Student: The target is a bacterial Tudor domain-containing protein: MPNVGDRVLAQWPQEKNWWYPGVIVTEGGGMCEVQFDDGDRATLKTDQARPLAISIGDRVYCRWKGGGAYYPGKIANVVGAAIWVDYDDGDHEVTSIGLIRVNVNEQ

The starting nanobody, numbered sequentially like the target, is: QVQLQESGGGLVQPGGSLRLSCAASGSDFIFDIMGWYRQDPGKGRELVALITSGGSTRYAGSVKGRFTISRDNAKNTVYLEMSSLKPEDTAVYYCNAIREVTGYGIEHFWGQGTQVTVSS

This is the structural model for those sequences.
């Protein structure tokens, strides 16, 4: 059951295969409202959000240097909100967990 | 105000060794990640080594086996011990420190850089 204040990965309503980081801001009646890290907000069914749990080796898509485009990579380490991302093209960086998204079909 | 101060750079012959230090001042917290980057003329800044507050490390492939990163959390200091130095290690070496600011935000701090020159 999601609680207010929980860090989540949540589905953006128009992008059913892509889940983005956010925080639960209200909940009840099988629904929750998520404030996404990018500033957007949406009301979702509770099964459209899950705990933000990122581990070494996880497949992610991350905004290189905070830019507008997402690139495929893998998590090499997690320290609080800081993540180490090894991109598939050989680039790497330490960046914010708020800059990722995950594909539901690759879970 | 957080300030990072590098020391230990200089001129060294190929095959030689140097030890870089970077002390953080102006903070009452332990950084989540500390590390070293380098930049030489005509290239972008590249990662050399990282170390977490818990001691996990990562190295660039070009320095693995030759460089060792360590930190002293009590002194808020990170070290880079460089051995078997090569002319291609010539660069300005920058200290980097990272902390979590919010549940998803991070803040980078950078030193002014210290020159390492390996004579060829």
């Amino acid at each position: 059951m999601p609680n207010v204040g929980d860090r989540v990965l949540a589905q953006w309503p128009q992008e059913k295969n892509w889940w983005y980081p956010g925080v639960i801001v209200t909940e009840g009646g099988g629904m929750c409202e998520v404030q996404f890290d990018d500033g957007d907000r949406a009301t979702l069914k509770t099964d459209q959000a899950r705990p933000l749990a990122i581990s070494i080796g996880d497949r992610v898509y991350c905004r290189w240097k905070g830019g507008g485009a997402y690139y495929p990579g893998k998590i090499a380490n997690v320290v609080g909100a800081a993540i180490w991302v090894d991109y598939d093209d050989g680039d790497h960086e330490v960046t914010s967990i708020g800059l990722i998204r995950v594909n539901v079909n690759e879970q | 105000q957080v300030q990072l101060q590098e020391s230990g750079g200089g001129l060294v012959q190929p095959g030689g060794s140097l030890r870089l230090s970077c002390a953080a001042s102006g903070s009452d917290f332990i950084f989540d990640i500390m590390g070293w980057y380098r930049q030489d003329p005509g290239k972008g800044r590249e990662l050399v080594a990282l170390i977490t507050s818990g001691g996990s490390t990562r190295y660039a492939g070009s320095v693995k086996g030759r460089f060792t990163i360590s930190r002293d959390n009590a002194k808020n200091t990170v070290y880079l011990e460089m051995s078997s130095l090569k002319p291609e290690d010539t660069a300005v070496y920058y200290c980097n420190a990272i902390r979590e600011v919010t549940g998803y935000g991070i803040e980078h701090f950078w030193g002014q850089g210290t020159q390492v020159t390996v004579s060829s």

Every structure and outcome here is a computed prediction, with no binding measured.

What does G103P do in the nanobody's CDR3?

Tutor: It is predicted to strengthen binding, and this mutant becomes the working design. Like the glycine, P103 only grazes the target's R7, A81 and I97, and the nanobody's I106 loses contact with target S96. The contacts don't explain the gain, though proline may stiffen the loop in a useful shape.

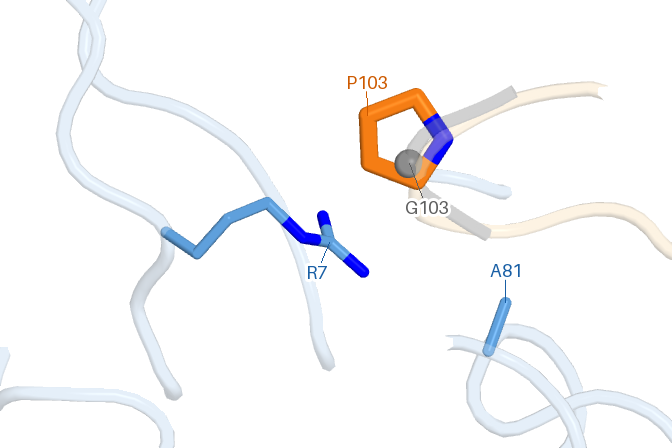
G103P beside target R7 and A81, with the old side chain gray, the new one orange and target residues blue. Dashes in these pictures mark polar contacts in a single prediction; the description keeps to bonds found in a majority of the models.

Student: What about E100L, in the same loop?

Tutor: Predicted affinity falls sharply, and the mutant has no reliable placement on the target. E100 rests against target A81 and hydrogen-bonds to its backbone. Leucine's side chain cannot make that bond, which probably helps anchor the loop.

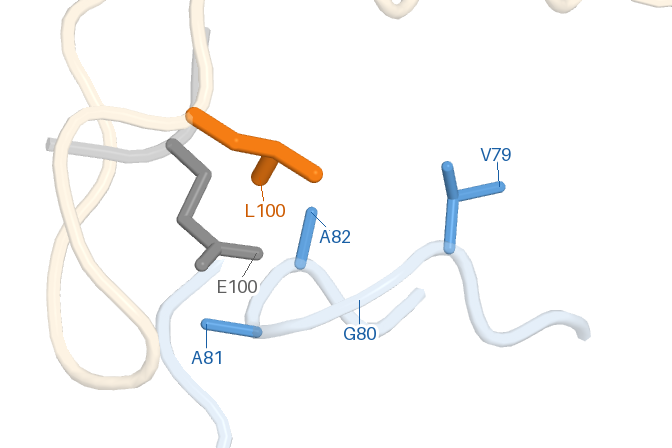
E100L with target V79, G80, A81 and A82.

Student: And I33L in CDR1?

Tutor: That replacement is predicted to be strongly deleterious. I33 lies against target V79 and W84, whereas the mutant yields no trustworthy complex. Leucine is equally large and hydrophobic but branches farther from the backbone, so shape may matter here.

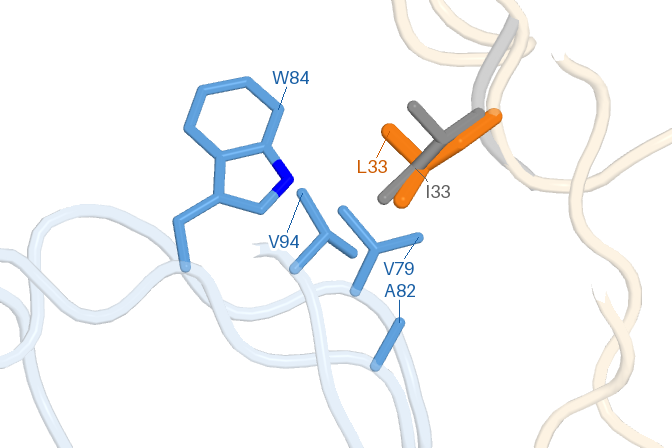
I33L with target V79, A82, W84 and V94.

Student: How does R58T fare in CDR2?

Tutor: It is predicted to weaken binding greatly, leaving the pose uncertain. R58 leans on target W84 and forms a salt bridge with D86. Short, neutral threonine presumably gives up both without finding another partner.

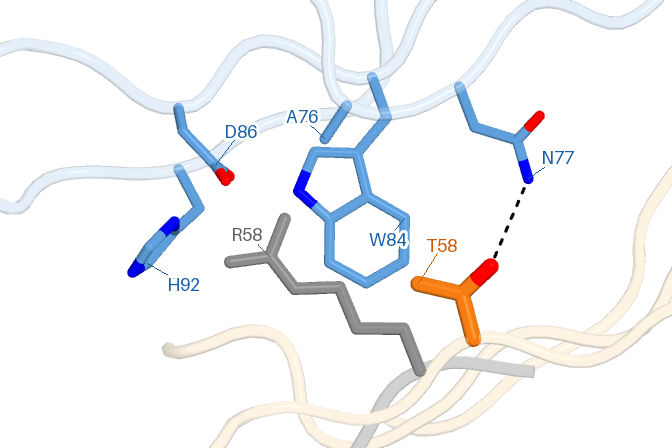
R58T with target N77, W84 and D86.

Student: What happens with L50E, also in CDR2?

Tutor: Predicted affinity drops steeply, and no convincing arrangement emerges. L50 sits against the aromatic side chain of target W84. Glutamate would bring a charge into that nonpolar contact, probably at the cost of shedding water.

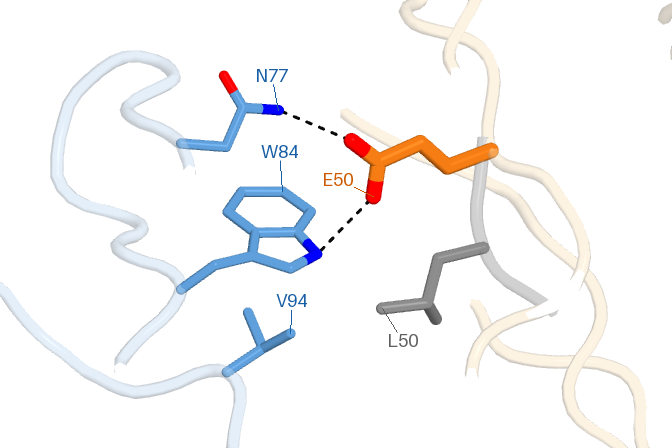
L50E with target N77, W84 and V94.

Student: Back in CDR3, what does Y104L do?

Tutor: It is predicted to diminish binding severely. Y104 touches target D37 and makes a hydrogen bond involving backbone with S96. The mutant cannot be placed with confidence, so I can only infer that branched leucine fits this spot poorly.

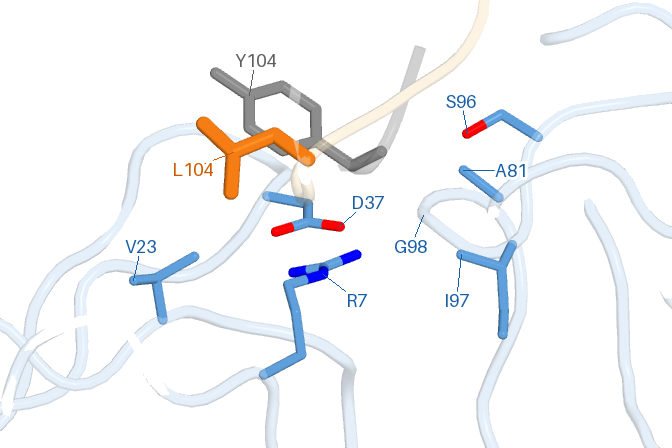
Y104L with target R7, D37, S96 and G98.

Student: And Y104K?

Tutor: This too is predicted to be strongly deleterious, with no dependable pose. Lysine might seem a partner for target D37, which the tyrosine touches, but the target's positively charged R7 is also nearby and could offset that attraction.

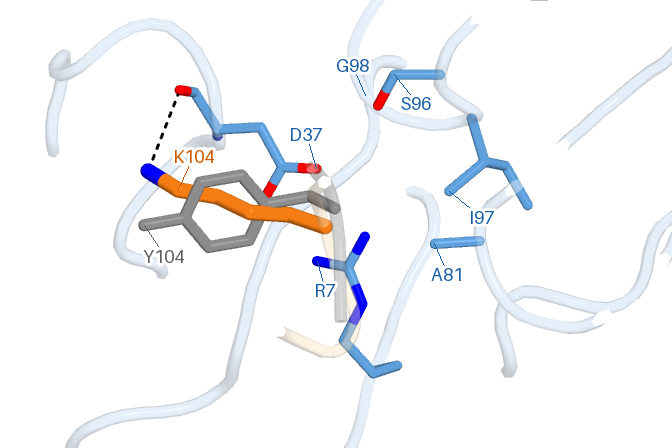
Y104K with target R7, D37, S96 and G98.

Student: What comes of D32L in CDR1?

Tutor: Predicted affinity falls a long way, and the binding mode is unresolved. D32 contacts target V79, which looks like a natural neighbor for leucine, so that contact doesn't explain the loss. The aspartate may help shape its own loop.

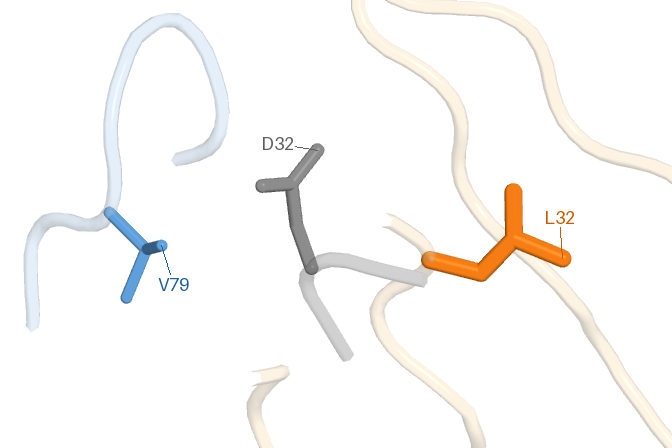
D32L beside target V79.

Student: How about T102M in CDR3?

Tutor: It is predicted to weaken binding, and the mutant's placement is doubtful. T102 only brushes target A81, so the contacts offer little explanation. The working design still carries only G103P.

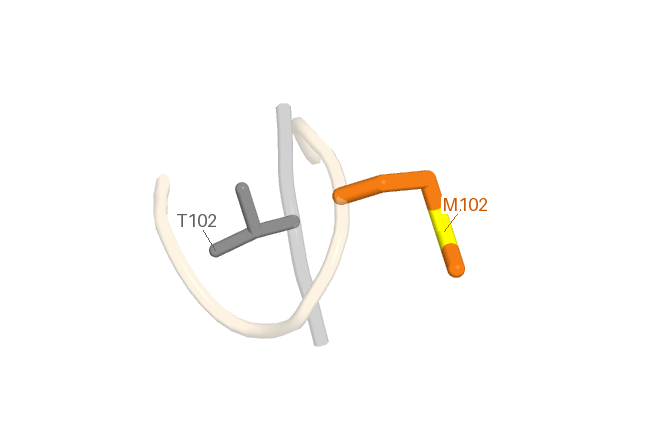
T102M, with no target residue close enough to be drawn.

Student: What does Y104A do?

Tutor: It is predicted to boost binding greatly, and it joins the working design. A104 still touches target D37, and tyrosine's hydrogen bond with S96 gives way to a backbone-to-backbone bond with G98. The nanobody's P103 and I106 gain hydrogen bonds involving backbone with target R7 and S96, respectively, and I106 now meets V94.

A small side chain probably lets the loop settle where its backbone can bond. Size can't be everything, since tyrosine is predicted to bind better than leucine or lysine.

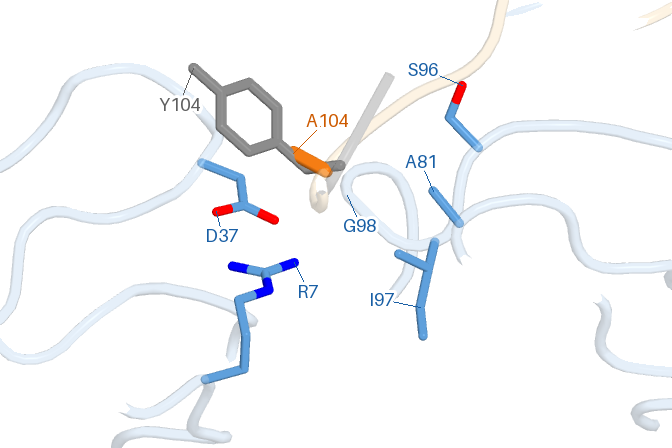
Y104A with target R7, D37, S96 and G98.

Student: What about R58N in CDR2?

Tutor: Predicted affinity falls, so the working design keeps arginine. N58 contacts target N77 and W84 and hydrogen-bonds to N77 and the backbone of A76, but the salt bridge with D86 disappears.

Elsewhere, the nanobody's D32 gains contact with target V79, and its L47 gains contact with W84 and a hydrogen bond with H92. However, its I33 and T52 leave W84, and A104 loses its bond to G98. Those losses seem to outweigh the gains.

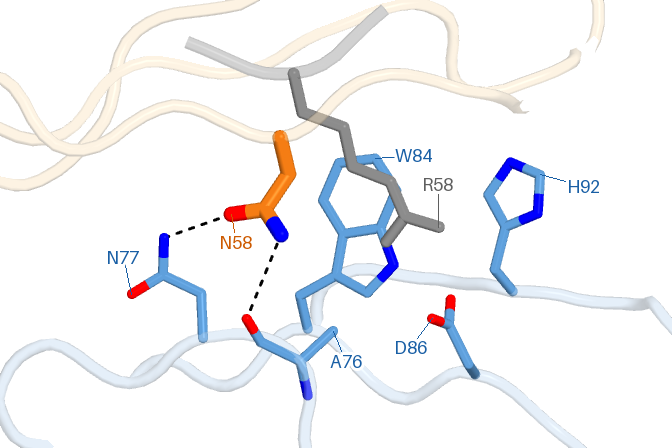
R58N with target A76, N77, W84 and D86.

Student: And H108Q in CDR3?

Tutor: It is predicted to be neutral and is not kept. Histidine and glutamine both hydrogen-bond to the backbone of target V94, so one polar group appears to stand in for the other. The nanobody's I106 loses its contact with V94.

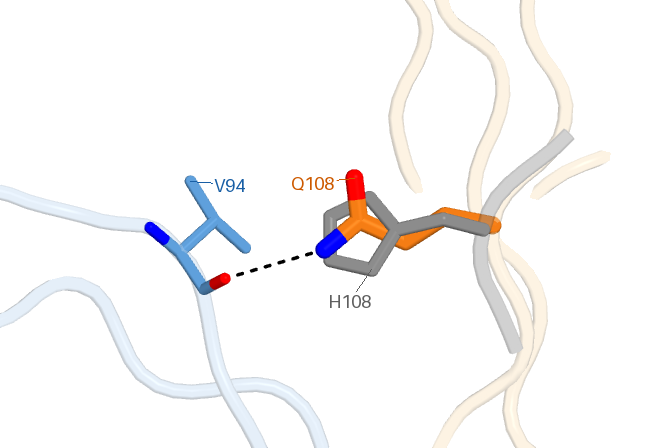
H108Q beside target V94.

Student: What does I33V do in CDR1?

Tutor: Predicted affinity is about unchanged, so the working design stays as it is. I33 contacts target V79 and W84, while the shorter valine only skims W84. Unlike leucine, valine retains isoleucine's branch next to the backbone, which may be why it is tolerated.

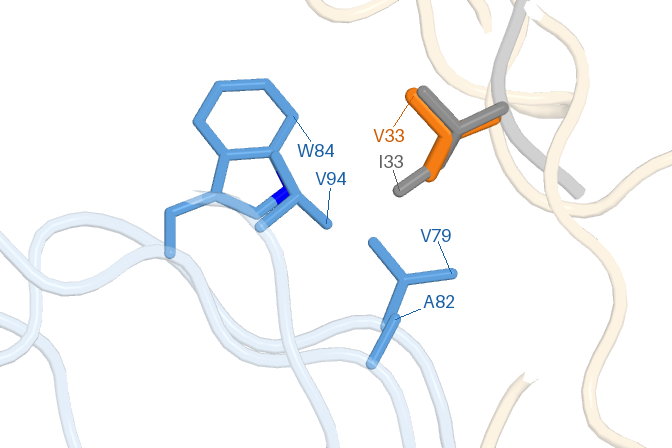
I33V with target V79, A82, W84 and V94.

Student: What happens with I33V/R58N/G105Q together?

Tutor: The combination is predicted to be beneficial and becomes the working design. V33 lies against target V79 and W84, and N58 exchanges arginine's W84 and D86 contacts for a hydrogen bond to N77. In CDR3, Q105 only grazes target A81 and S96, as glycine does.

Target W84 gains a hydrogen bond from the nanobody's framework Y37 and a contact from its I98, but loses T52. The nanobody's L47 leaves target H92, and H108 loses its bond to V94. No single replacement can take the credit: separately, I33V is predicted to be neutral and R58N deleterious, and G105Q is untested alone.

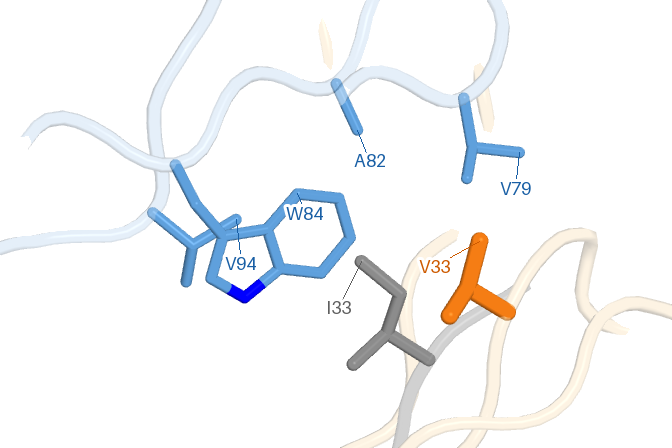
The I33V replacement with target V79, A82, W84 and V94.

Student: And V33T/L50K/N58L?

Tutor: This mutant is predicted to diminish binding drastically and has no credible pose. Threonine adds polarity where V33 meets target V79 and W84, lysine adds charge where L50 meets N77 and W84, and leucine cannot reproduce N58's hydrogen bond to N77. Any of these could contribute.

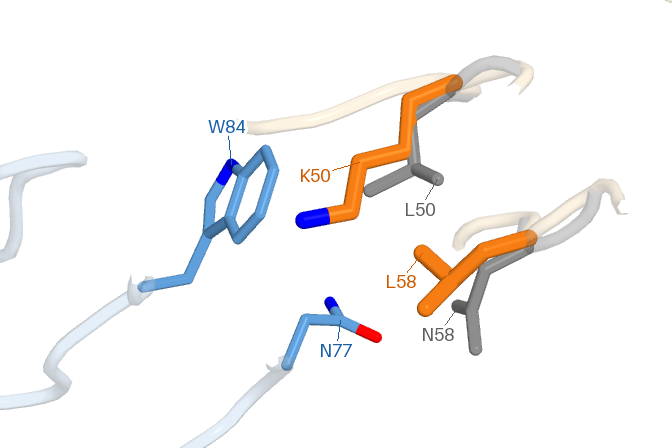
L50K and N58L laid onto the earlier design's pose, with target N77 and W84.

Student: What does H108Q do in the current working design?

Tutor: Here it is predicted to strengthen binding, and it is carried forward. H108 now makes only glancing contact with target V94, whereas Q108 hydrogen-bonds to its backbone. Earlier, histidine already made that bond, which probably explains why the same replacement has different effects.

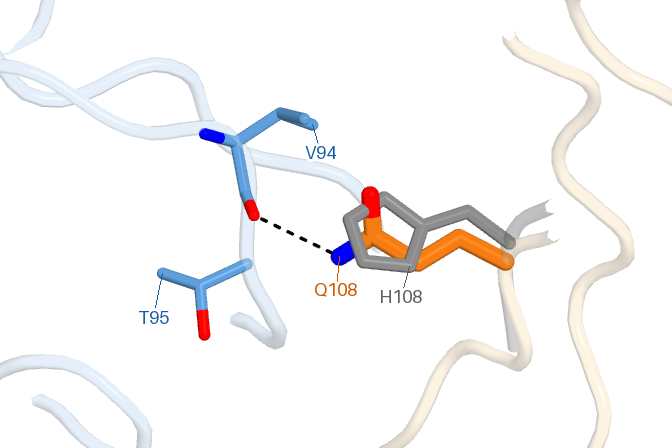
H108Q with target V94 and T95.

Student: How does L50D fare in CDR2?

Tutor: Predicted affinity falls sharply. L50 rests on target N77 and W84, but the mutant adopts a different pose, with D50 hydrogen-bonded to S96. As with glutamate, a charge seems unwelcome against W84, and a new bond elsewhere doesn't compensate.

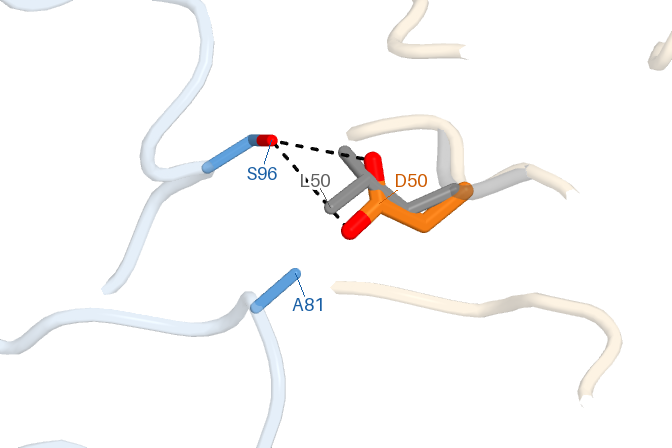
L50D with target A81 and S96, the earlier binder superimposed on the mutant's pose.

Student: What about I106N in CDR3?

Tutor: It is predicted to weaken binding greatly, and no reliable complex emerges. I106 nestles against target A81, A82, T95 and S96, with a hydrogen bond involving backbone to S96. Asparagine keeps the backbone groups, so losing the nonpolar side chain is the likelier cause.

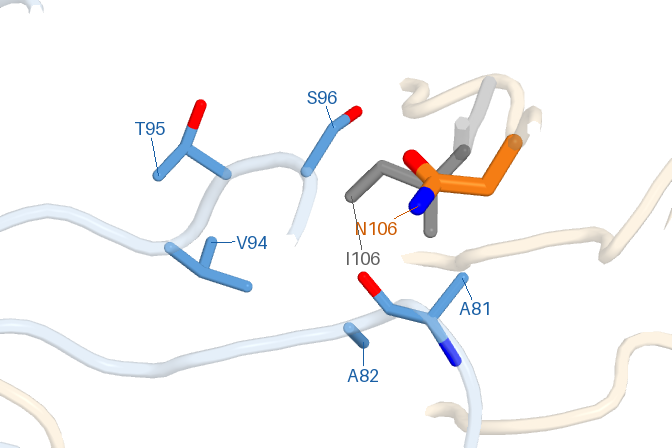
I106N laid onto the earlier design's pose, with target A81, A82, T95 and S96.

Student: Which design comes out best overall?

Tutor: The one carrying I33V/R58N/G103P/Y104A/G105Q/H108Q, which has a confidently modelled interface and is predicted to bind far more strongly than the start: QVQLQESGGGLVQPGGSLRLSCAASGSDFIFDVMGWYRQDPGKGRELVALITSGGSTNYAGSVKGRFTISRDNAKNTVYLEMSSLKPEDTAVYYCNAIREVTPAQIEQFWGQGTQVTVSS

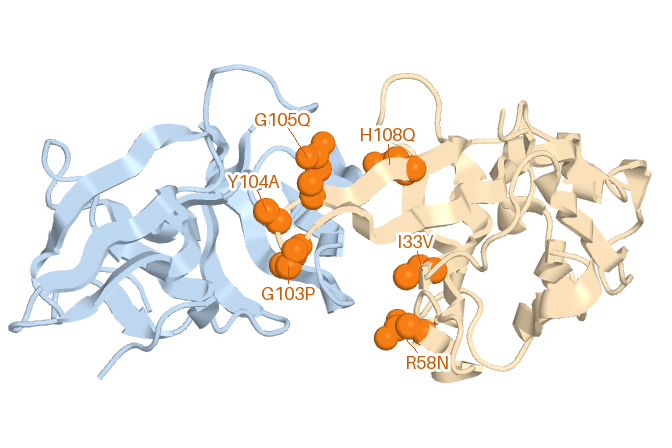
The final complex, with the target pale blue, the nanobody pale orange and the side chains that differ from the start as orange spheres.

Student: So what does this target want from a binder?

Tutor: The predictions favor nonpolar cover for the target's V79, A82 and W84. The nanobody supplies it with valine or isoleucine at 33, leucine at 50, and L47 and I98, while its I106 covers the neighboring A81, T95 and S96.

They also favor hydrogen bonds around that patch, often to the target's backbone: nanobody E100 to A81, Q108 to V94, and Y37 to W84. Proline at 103 and a small alanine at 104 appear to position CDR3 for bonds with target R7, S96 and G98. Position 58 suits arginine reaching target D86 or, alongside I33V/G105Q, asparagine reaching N77.

On the nanobody, they argue against negative charge at 50, asparagine at 106, threonine at 58, methionine at 102, lysine at 104, and leucine at 32, 33, 100 or 104.